The binder covered a mixed surface on its target, a methyltransferase domain-containing protein from unclassified Theionarchaea: a stretch rich in lysine and arginine, and beside it an acidic helix next to a strand with an exposed tryptophan.

Target sequence: MYVIKMILYSTDEQITKKRWDEIHRNKKEIMEVDESIPEIVEIFKEKNVKRVLDLGCGSGRHTIHLAQQGFDVYGIDISTEGIKRVTQRLTQMGLHATITSGSIYRNLPYGSNFFDAIISVKVIHHGRIENIRKAIKEMERVLKPKGVIFLSVRKRAARKTLPYKQIAPRTYIKQEGIEKDIVHYLFTKKLLKNEFENFRIHHLWVDSHNYYCLLAEKPEK

Starting binder, an 89-residue miniprotein: QRNFGKKTAGELRAQAIEDIKFVRERIKELDDPAFAEKAKQFVQRVDAVEKQLKAAGAKDKEKYSDIVDELDDIKFDLIEALDQLKAAQ

Co-folded model of the target and the binder:
């Protein structure tokens, strides 16, 4: 008789999984690559990047694009519906990527110094700051020295209405829309720089959709 | 070549000037005595930012970017305060 090790997700992780499973089951996710990804791919090619992690890959818009570009792609996401969809699409397109089910706020199932690069587009801000810090430490661990990270996170900005309920400093529960009930940590530029202090930040900018974008490098020791 | 973020130092400085004007006008809307202390705190925050703006060098794109980002955070807090005032009325 096998003892099956159950993964016990936090309440926040369970809600996030439920919402993203619903979005992916109903095919309501964005399937176009993020506006920054074409230039990030060129940077990866210039740096001779081979192995890339798509951290929070969802239904695989970036995973599929990276696989098409010839990278050795790994993806991890909490949504089993998203993983089902990226896996089906990879098979249908004759592409390969290594896809794992799991939370980005837990120990990642990879060895230290394994990836040349990581992408995480509109992902890590969907958690409390202590979980985001765990994810950043794990990204640093699995990334090779001189490896690069591209990520984007939601910027706190003024709104006509308050679509959020504050539950801790800078930490909100979205009250309406497609991401309703999901925890959001809303960064400033200063806060994002502080959380990535162990990396060399090459660029930090705001994209056309008002997200902070970060390109950073793990130091050579 | 690689130009992440489109705005120049001049454009960011101009944006900061406009944002300061906007915030100062909206602070005047906190005219209920119950919000007087909060309004005073907003004025102090904007005054500090304006001092940083005046001290910044003409080509200091990073400093102007930091100032614009701080003004965005002040705007968020100010809108929340104005919503609280409306709810109290």

The binder's third helix laid acidic side chains against target K155, R156, R170, K189 and K193, with binder F76 resting on target R156, A157, A158 and Y172. From the binder's N-terminal loop, R2 paired with target E39 and E46, and F4 reached target E39, H203 and W205. All complexes here were modeled, and every binding outcome is a prediction drawn from them, not a measurement. Each design mutated the template, meaning the best binder so far, and was compared with it.

E80R left predicted affinity essentially unchanged. On the binder's third helix, the glutamate had only grazed target Y172, and arginine merely brushed Y164 and Q166 as well, suggesting that this peripheral position tolerated either charge.

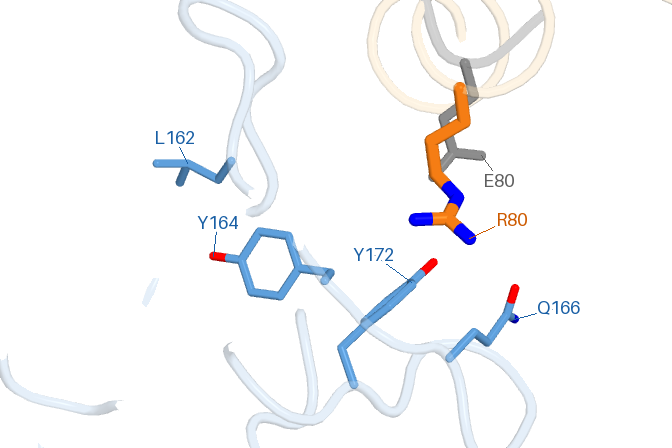
E80R near target Y164, Q166 and Y172, with the old side chain gray, the new one orange and target residues blue. In every panel, a dashed line is a polar contact in that particular model; the text goes by what most predictions agree on, which may be fewer bonds.

F76L was predicted to weaken binding greatly. The phenylalanine had lain against target R156, A157, A158 and Y172, whereas the leucine variant could not be placed reliably. A shorter, branched side chain may have been unable to span that patch.

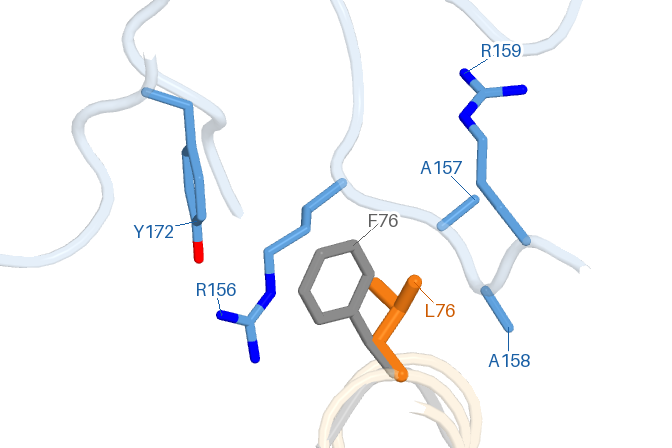
F76L laid onto the template's pose, with target R156, A157, A158 and Y172.

With F4M, predicted affinity decreased. Methionine kept the N-terminal loop's contact with target W205 but gave up E39 and H203. Nearby, binder R2 lost target I43 and E46, so the phenyl ring may have helped position the whole loop.

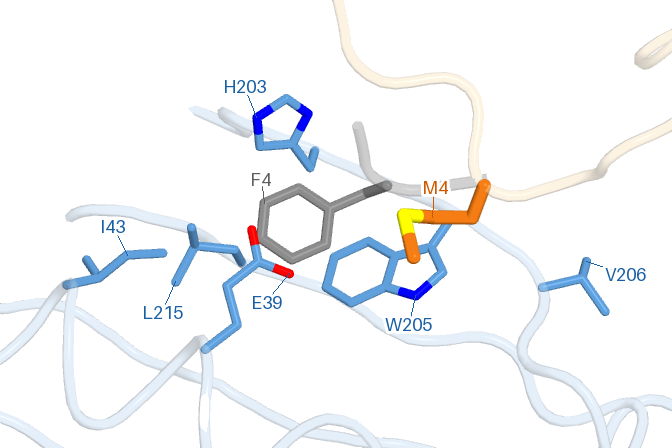
F4M among target E39, I43, H203 and W205.

F4L+D77K was expected to reduce affinity sharply. No dependable complex emerged. The pair removed the ring beside target W205 and turned a salt-bridge partner of target R156 into a like charge; either could have been responsible.

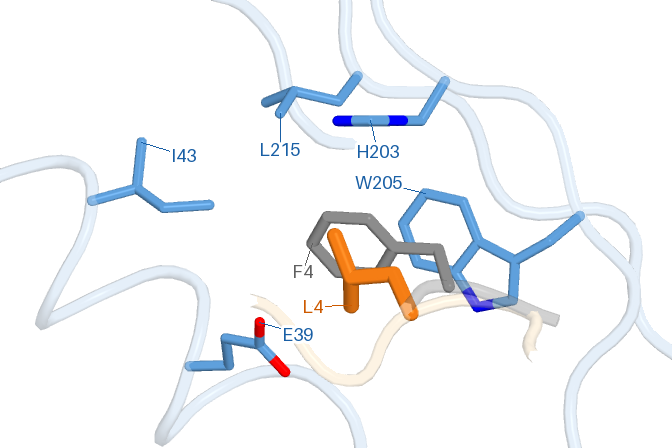
F4L with target E39, I43, H203 and W205.

F4Y was predicted to weaken binding. Like methionine, tyrosine held only target W205, and binder R2 again let go of I43 and E46. Aromaticity alone was evidently insufficient, perhaps because the hydroxyl fitted poorly between the target's helix and strand.

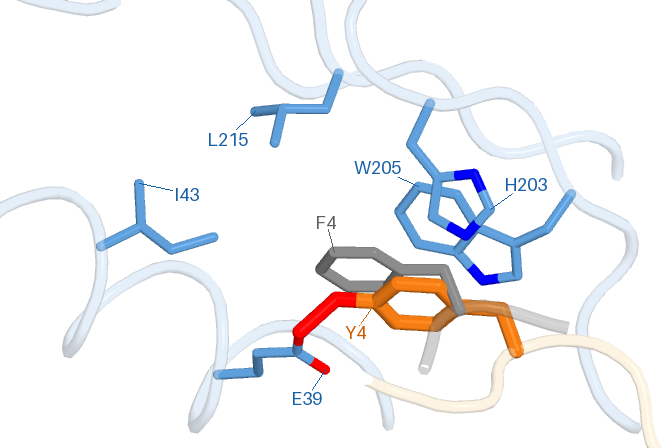
F4Y beside target E39, H203 and W205.

D72E made no appreciable difference to predicted affinity. The longer acid on the third helix traded a salt bridge with target K155 for contact with A157 and a hydrogen bond to the A158 backbone, apparently an even exchange.

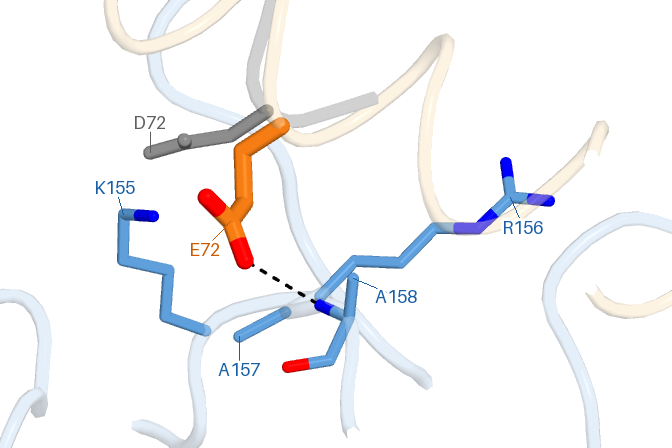
D72E alongside target K155, A157 and A158.

For F76M, predicted affinity held steady. Methionine retained target R156, A158 and Y172, though not A157, while polar contacts elsewhere on the helix rearranged. Its long, flexible chain plausibly covered the patch in a way leucine could not.

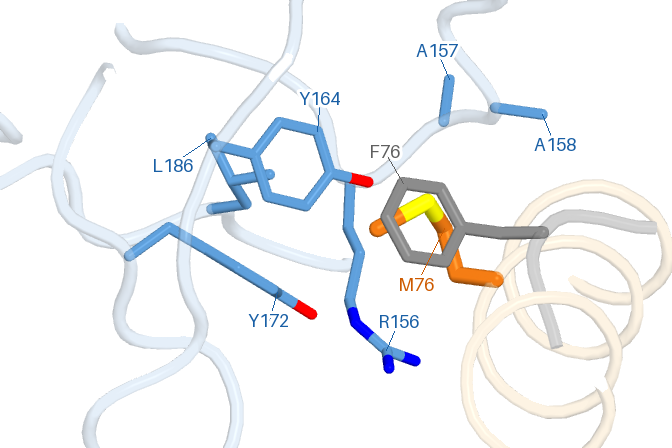
F76M against target R156, A158 and Y172.

D72K+I79L brought a large decrease in predicted affinity, and modeling found no reliable placement. Binder D72 had paired with target K155, while I79 had only skimmed A158. Repulsion between lysines was a plausible cause, but neither mutation was tested alone.

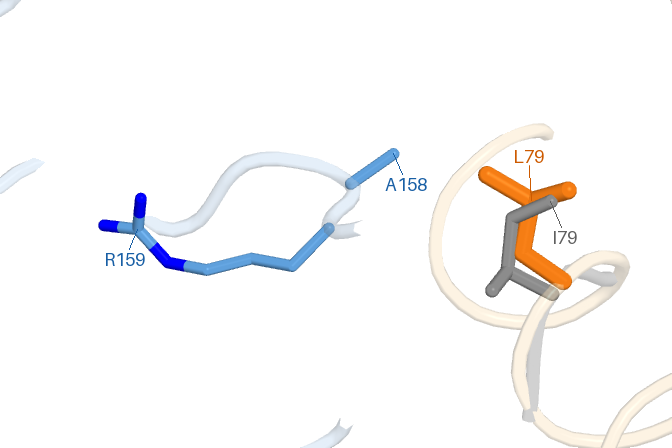
I79L laid onto the template's pose, near target A158 and R159.

V43I was predicted to leave binding much as it was. This position on the binder's second helix made no lasting contact with the target as either residue, so the added methyl group had little to act on.

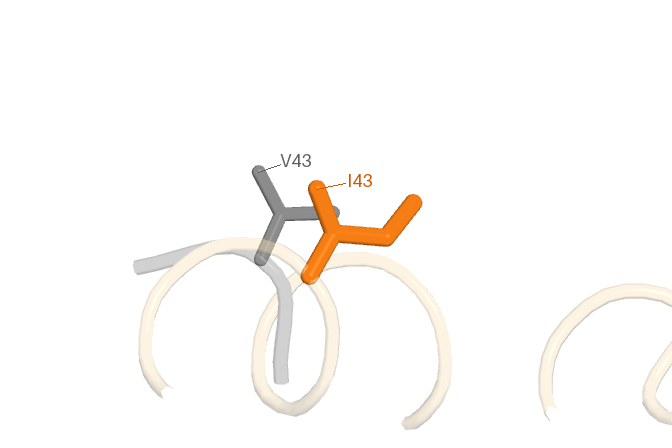
V43I, with no target residue close enough to be drawn.

E62F was expected to reduce affinity. The glutamate on the third helix had formed salt bridges with target K189 and K193, whereas phenylalanine scarcely reached K189. These lysines seemed to suit an opposite charge better than a hydrophobic ring.

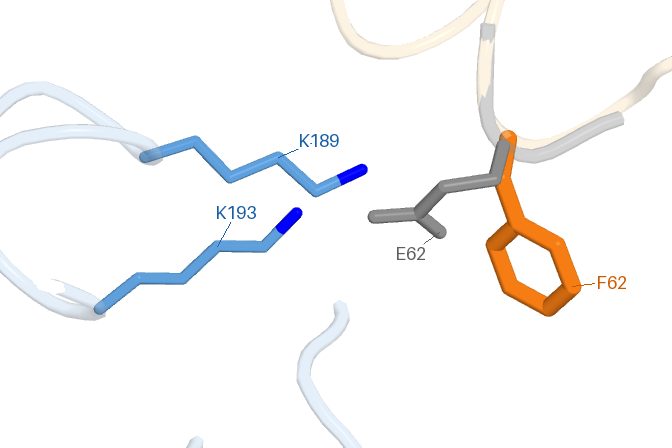
E62F facing target K189 and K193.

With D66P+F76M, predicted affinity stayed about level. Proline gave up the aspartate's salt bridges to target K189 and K193, and the binder shifted, putting M76 against K155, R156 and T188. New contacts from binder F4 to target L215 and from binder F22 to target A158 and R159 may have compensated.

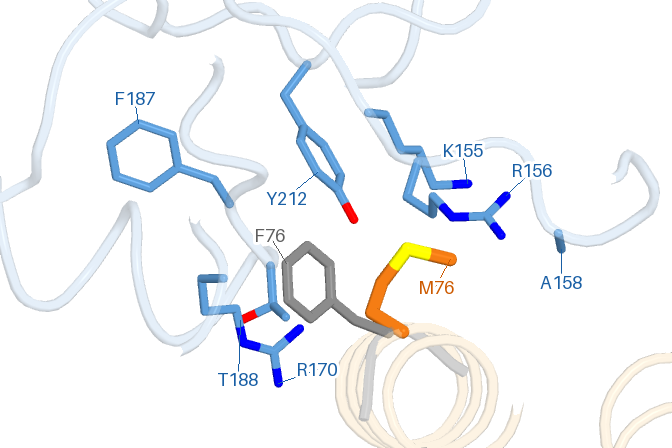
F76M with the old binder laid onto the new pose, near target K155, R156 and T188.

Predicted affinity decreased with D72Q. The neutral amide lost the salt bridge to target K155 and hardly met that residue. Glutamate had also lost the bridge but found other partners, so an acid appeared to be more useful along this basic stretch.

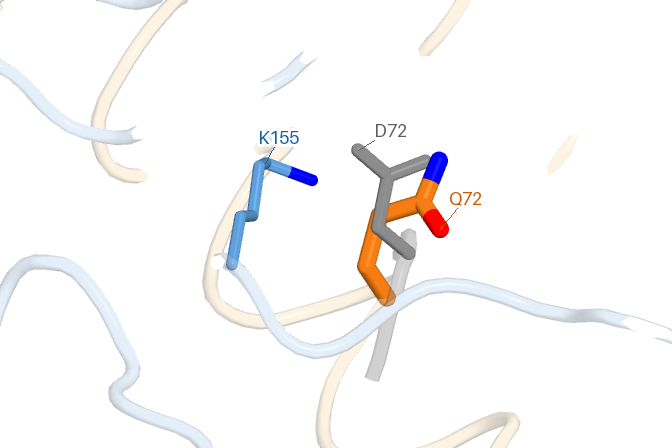
D72Q next to target K155.

D69N was predicted to strengthen binding. The aspartate, midway along the binding helix, had hydrogen-bonded to target Y212 and the K189 backbone. Asparagine stayed against Y212 but hydrogen-bonded to K155 instead. Binder D72 gained contact with target K155 and A157 and a hydrogen bond to N210, while binder E62 lost target K193 and binder S65 lost K189. The benefit may have come from this reorganization around K155. The D69N design became the template.

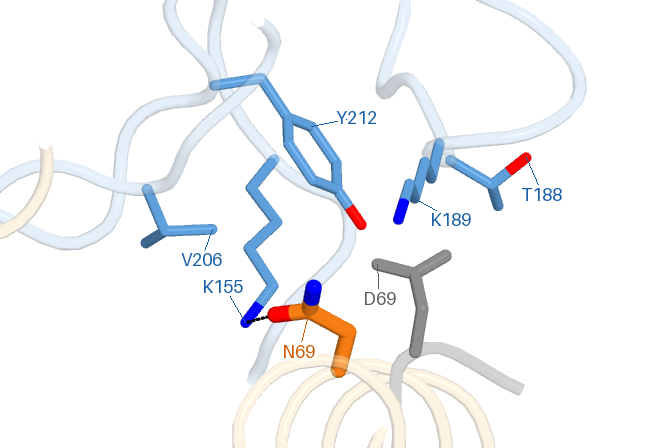
D69N among target K155, K189 and Y212.

Adding S65Q increased predicted affinity. In the new template, the serine had no stable partner, whereas glutamine reached from the third helix to target V206. Its extra length probably let it cover some nonpolar surface while keeping a polar tip. S65Q was carried forward with D69N.

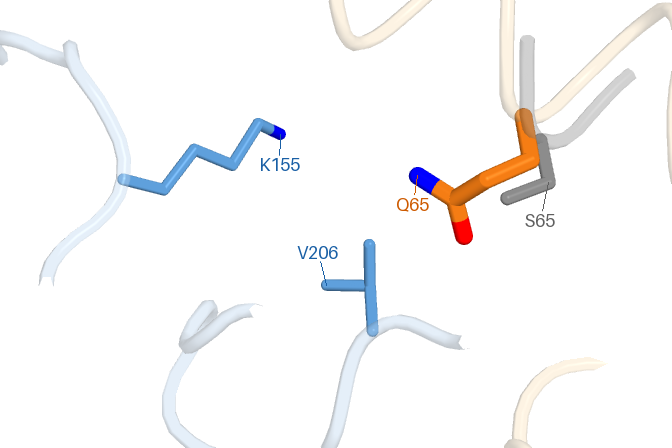
S65Q with target K155 and V206.

D83Q had no clear effect on predicted affinity. Farther along the same helix, aspartate had just grazed target L162, and glutamine hydrogen-bonded to its backbone. Such a bond at the rim may only have replaced one to water, and the mutation was not kept.

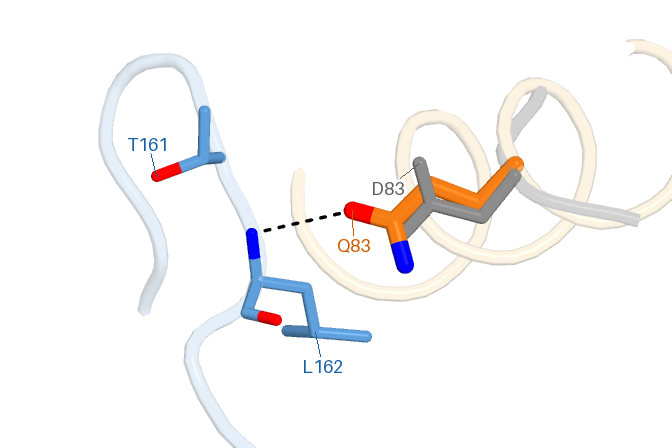
D83Q beside target T161 and L162.

D66W was expected to reduce affinity severely. The aspartate had paired with target K189, and the tryptophan variant gave no trustworthy complex. Since the proline-containing design had tolerated losing that salt bridge, albeit in a shifted pose with another mutation, bulk seemed a likelier cause than lost charge alone.

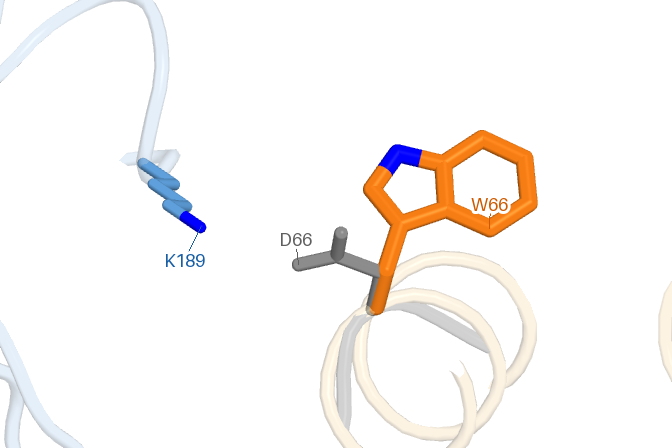
D66W laid onto the template's pose, by target K189.

G5N+D73E was predicted to strengthen binding. In the N-terminal loop, asparagine only brushed target W205 and V206, as glycine had. On the helix, glutamate preserved the salt bridges to target R156 and R170 and also lay against R156. Binder F4 gained target I43, binder K6 paired with target E39, and binder I79 settled on target A158, although binder D72 and F76 lost contact with target A157. The mutations were not tested separately, so neither could take the credit. Both were kept.

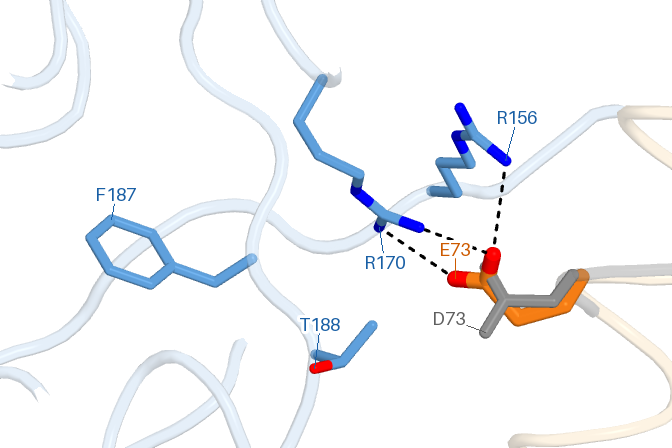
D73E with target R156 and R170.

The best design overall was G5N+S65Q+D69N+D73E, with a confidently modeled interface and a predicted affinity far above that of the starting binder.

Final sequence: QRNFNKKTAGELRAQAIEDIKFVRERIKELDDPAFAEKAKQFVQRVDAVEKQLKAAGAKDKEKYQDIVNELDEIKFDLIEALDQLKAAQ

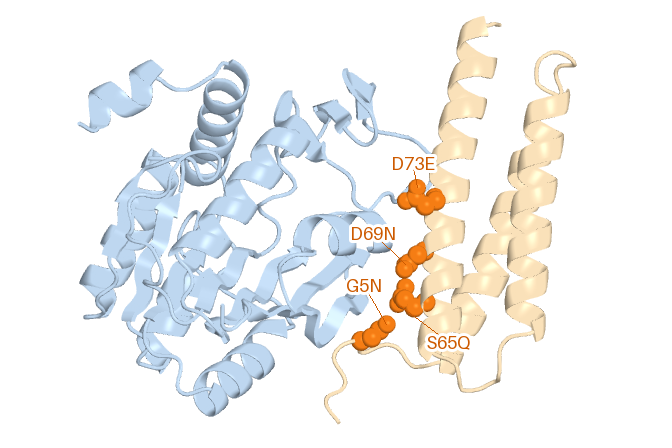
The whole final complex, with the target pale blue, the binder pale orange and side chains that differ from the start as orange spheres.

For this target, the predictions favored a binder with hydrophobic anchors at positions 4 and 76 and a largely acidic helix facing the basic stretch. Position 4 did best as phenylalanine against target E39, I43, H203 and W205, flanked by binder R2 and K6 pairing with the target's acidic helix. Position 76 accepted phenylalanine or methionine; in the final model, its ring met target R156, L162, Y164, Y172 and L186, with binder I79 covering the adjacent target loop.

Along the helix, the predictions favored acids at 62 toward target K189 and at 72 toward K155, and the best design also kept acids at 66, 73 and 77 toward K189, R156 and R170. Neutral amides were preferred at 65, reaching target V206, and at 69, beside K155 and Y212. The changes tried at 43, 80 and 83 mattered little. The predictions argued against methionine or tyrosine at 4, leucine at 76, bulky aromatics at 62 or 66, and glutamine at 72. They also disfavored lysine at 72 or 77, though each was seen only alongside another mutation.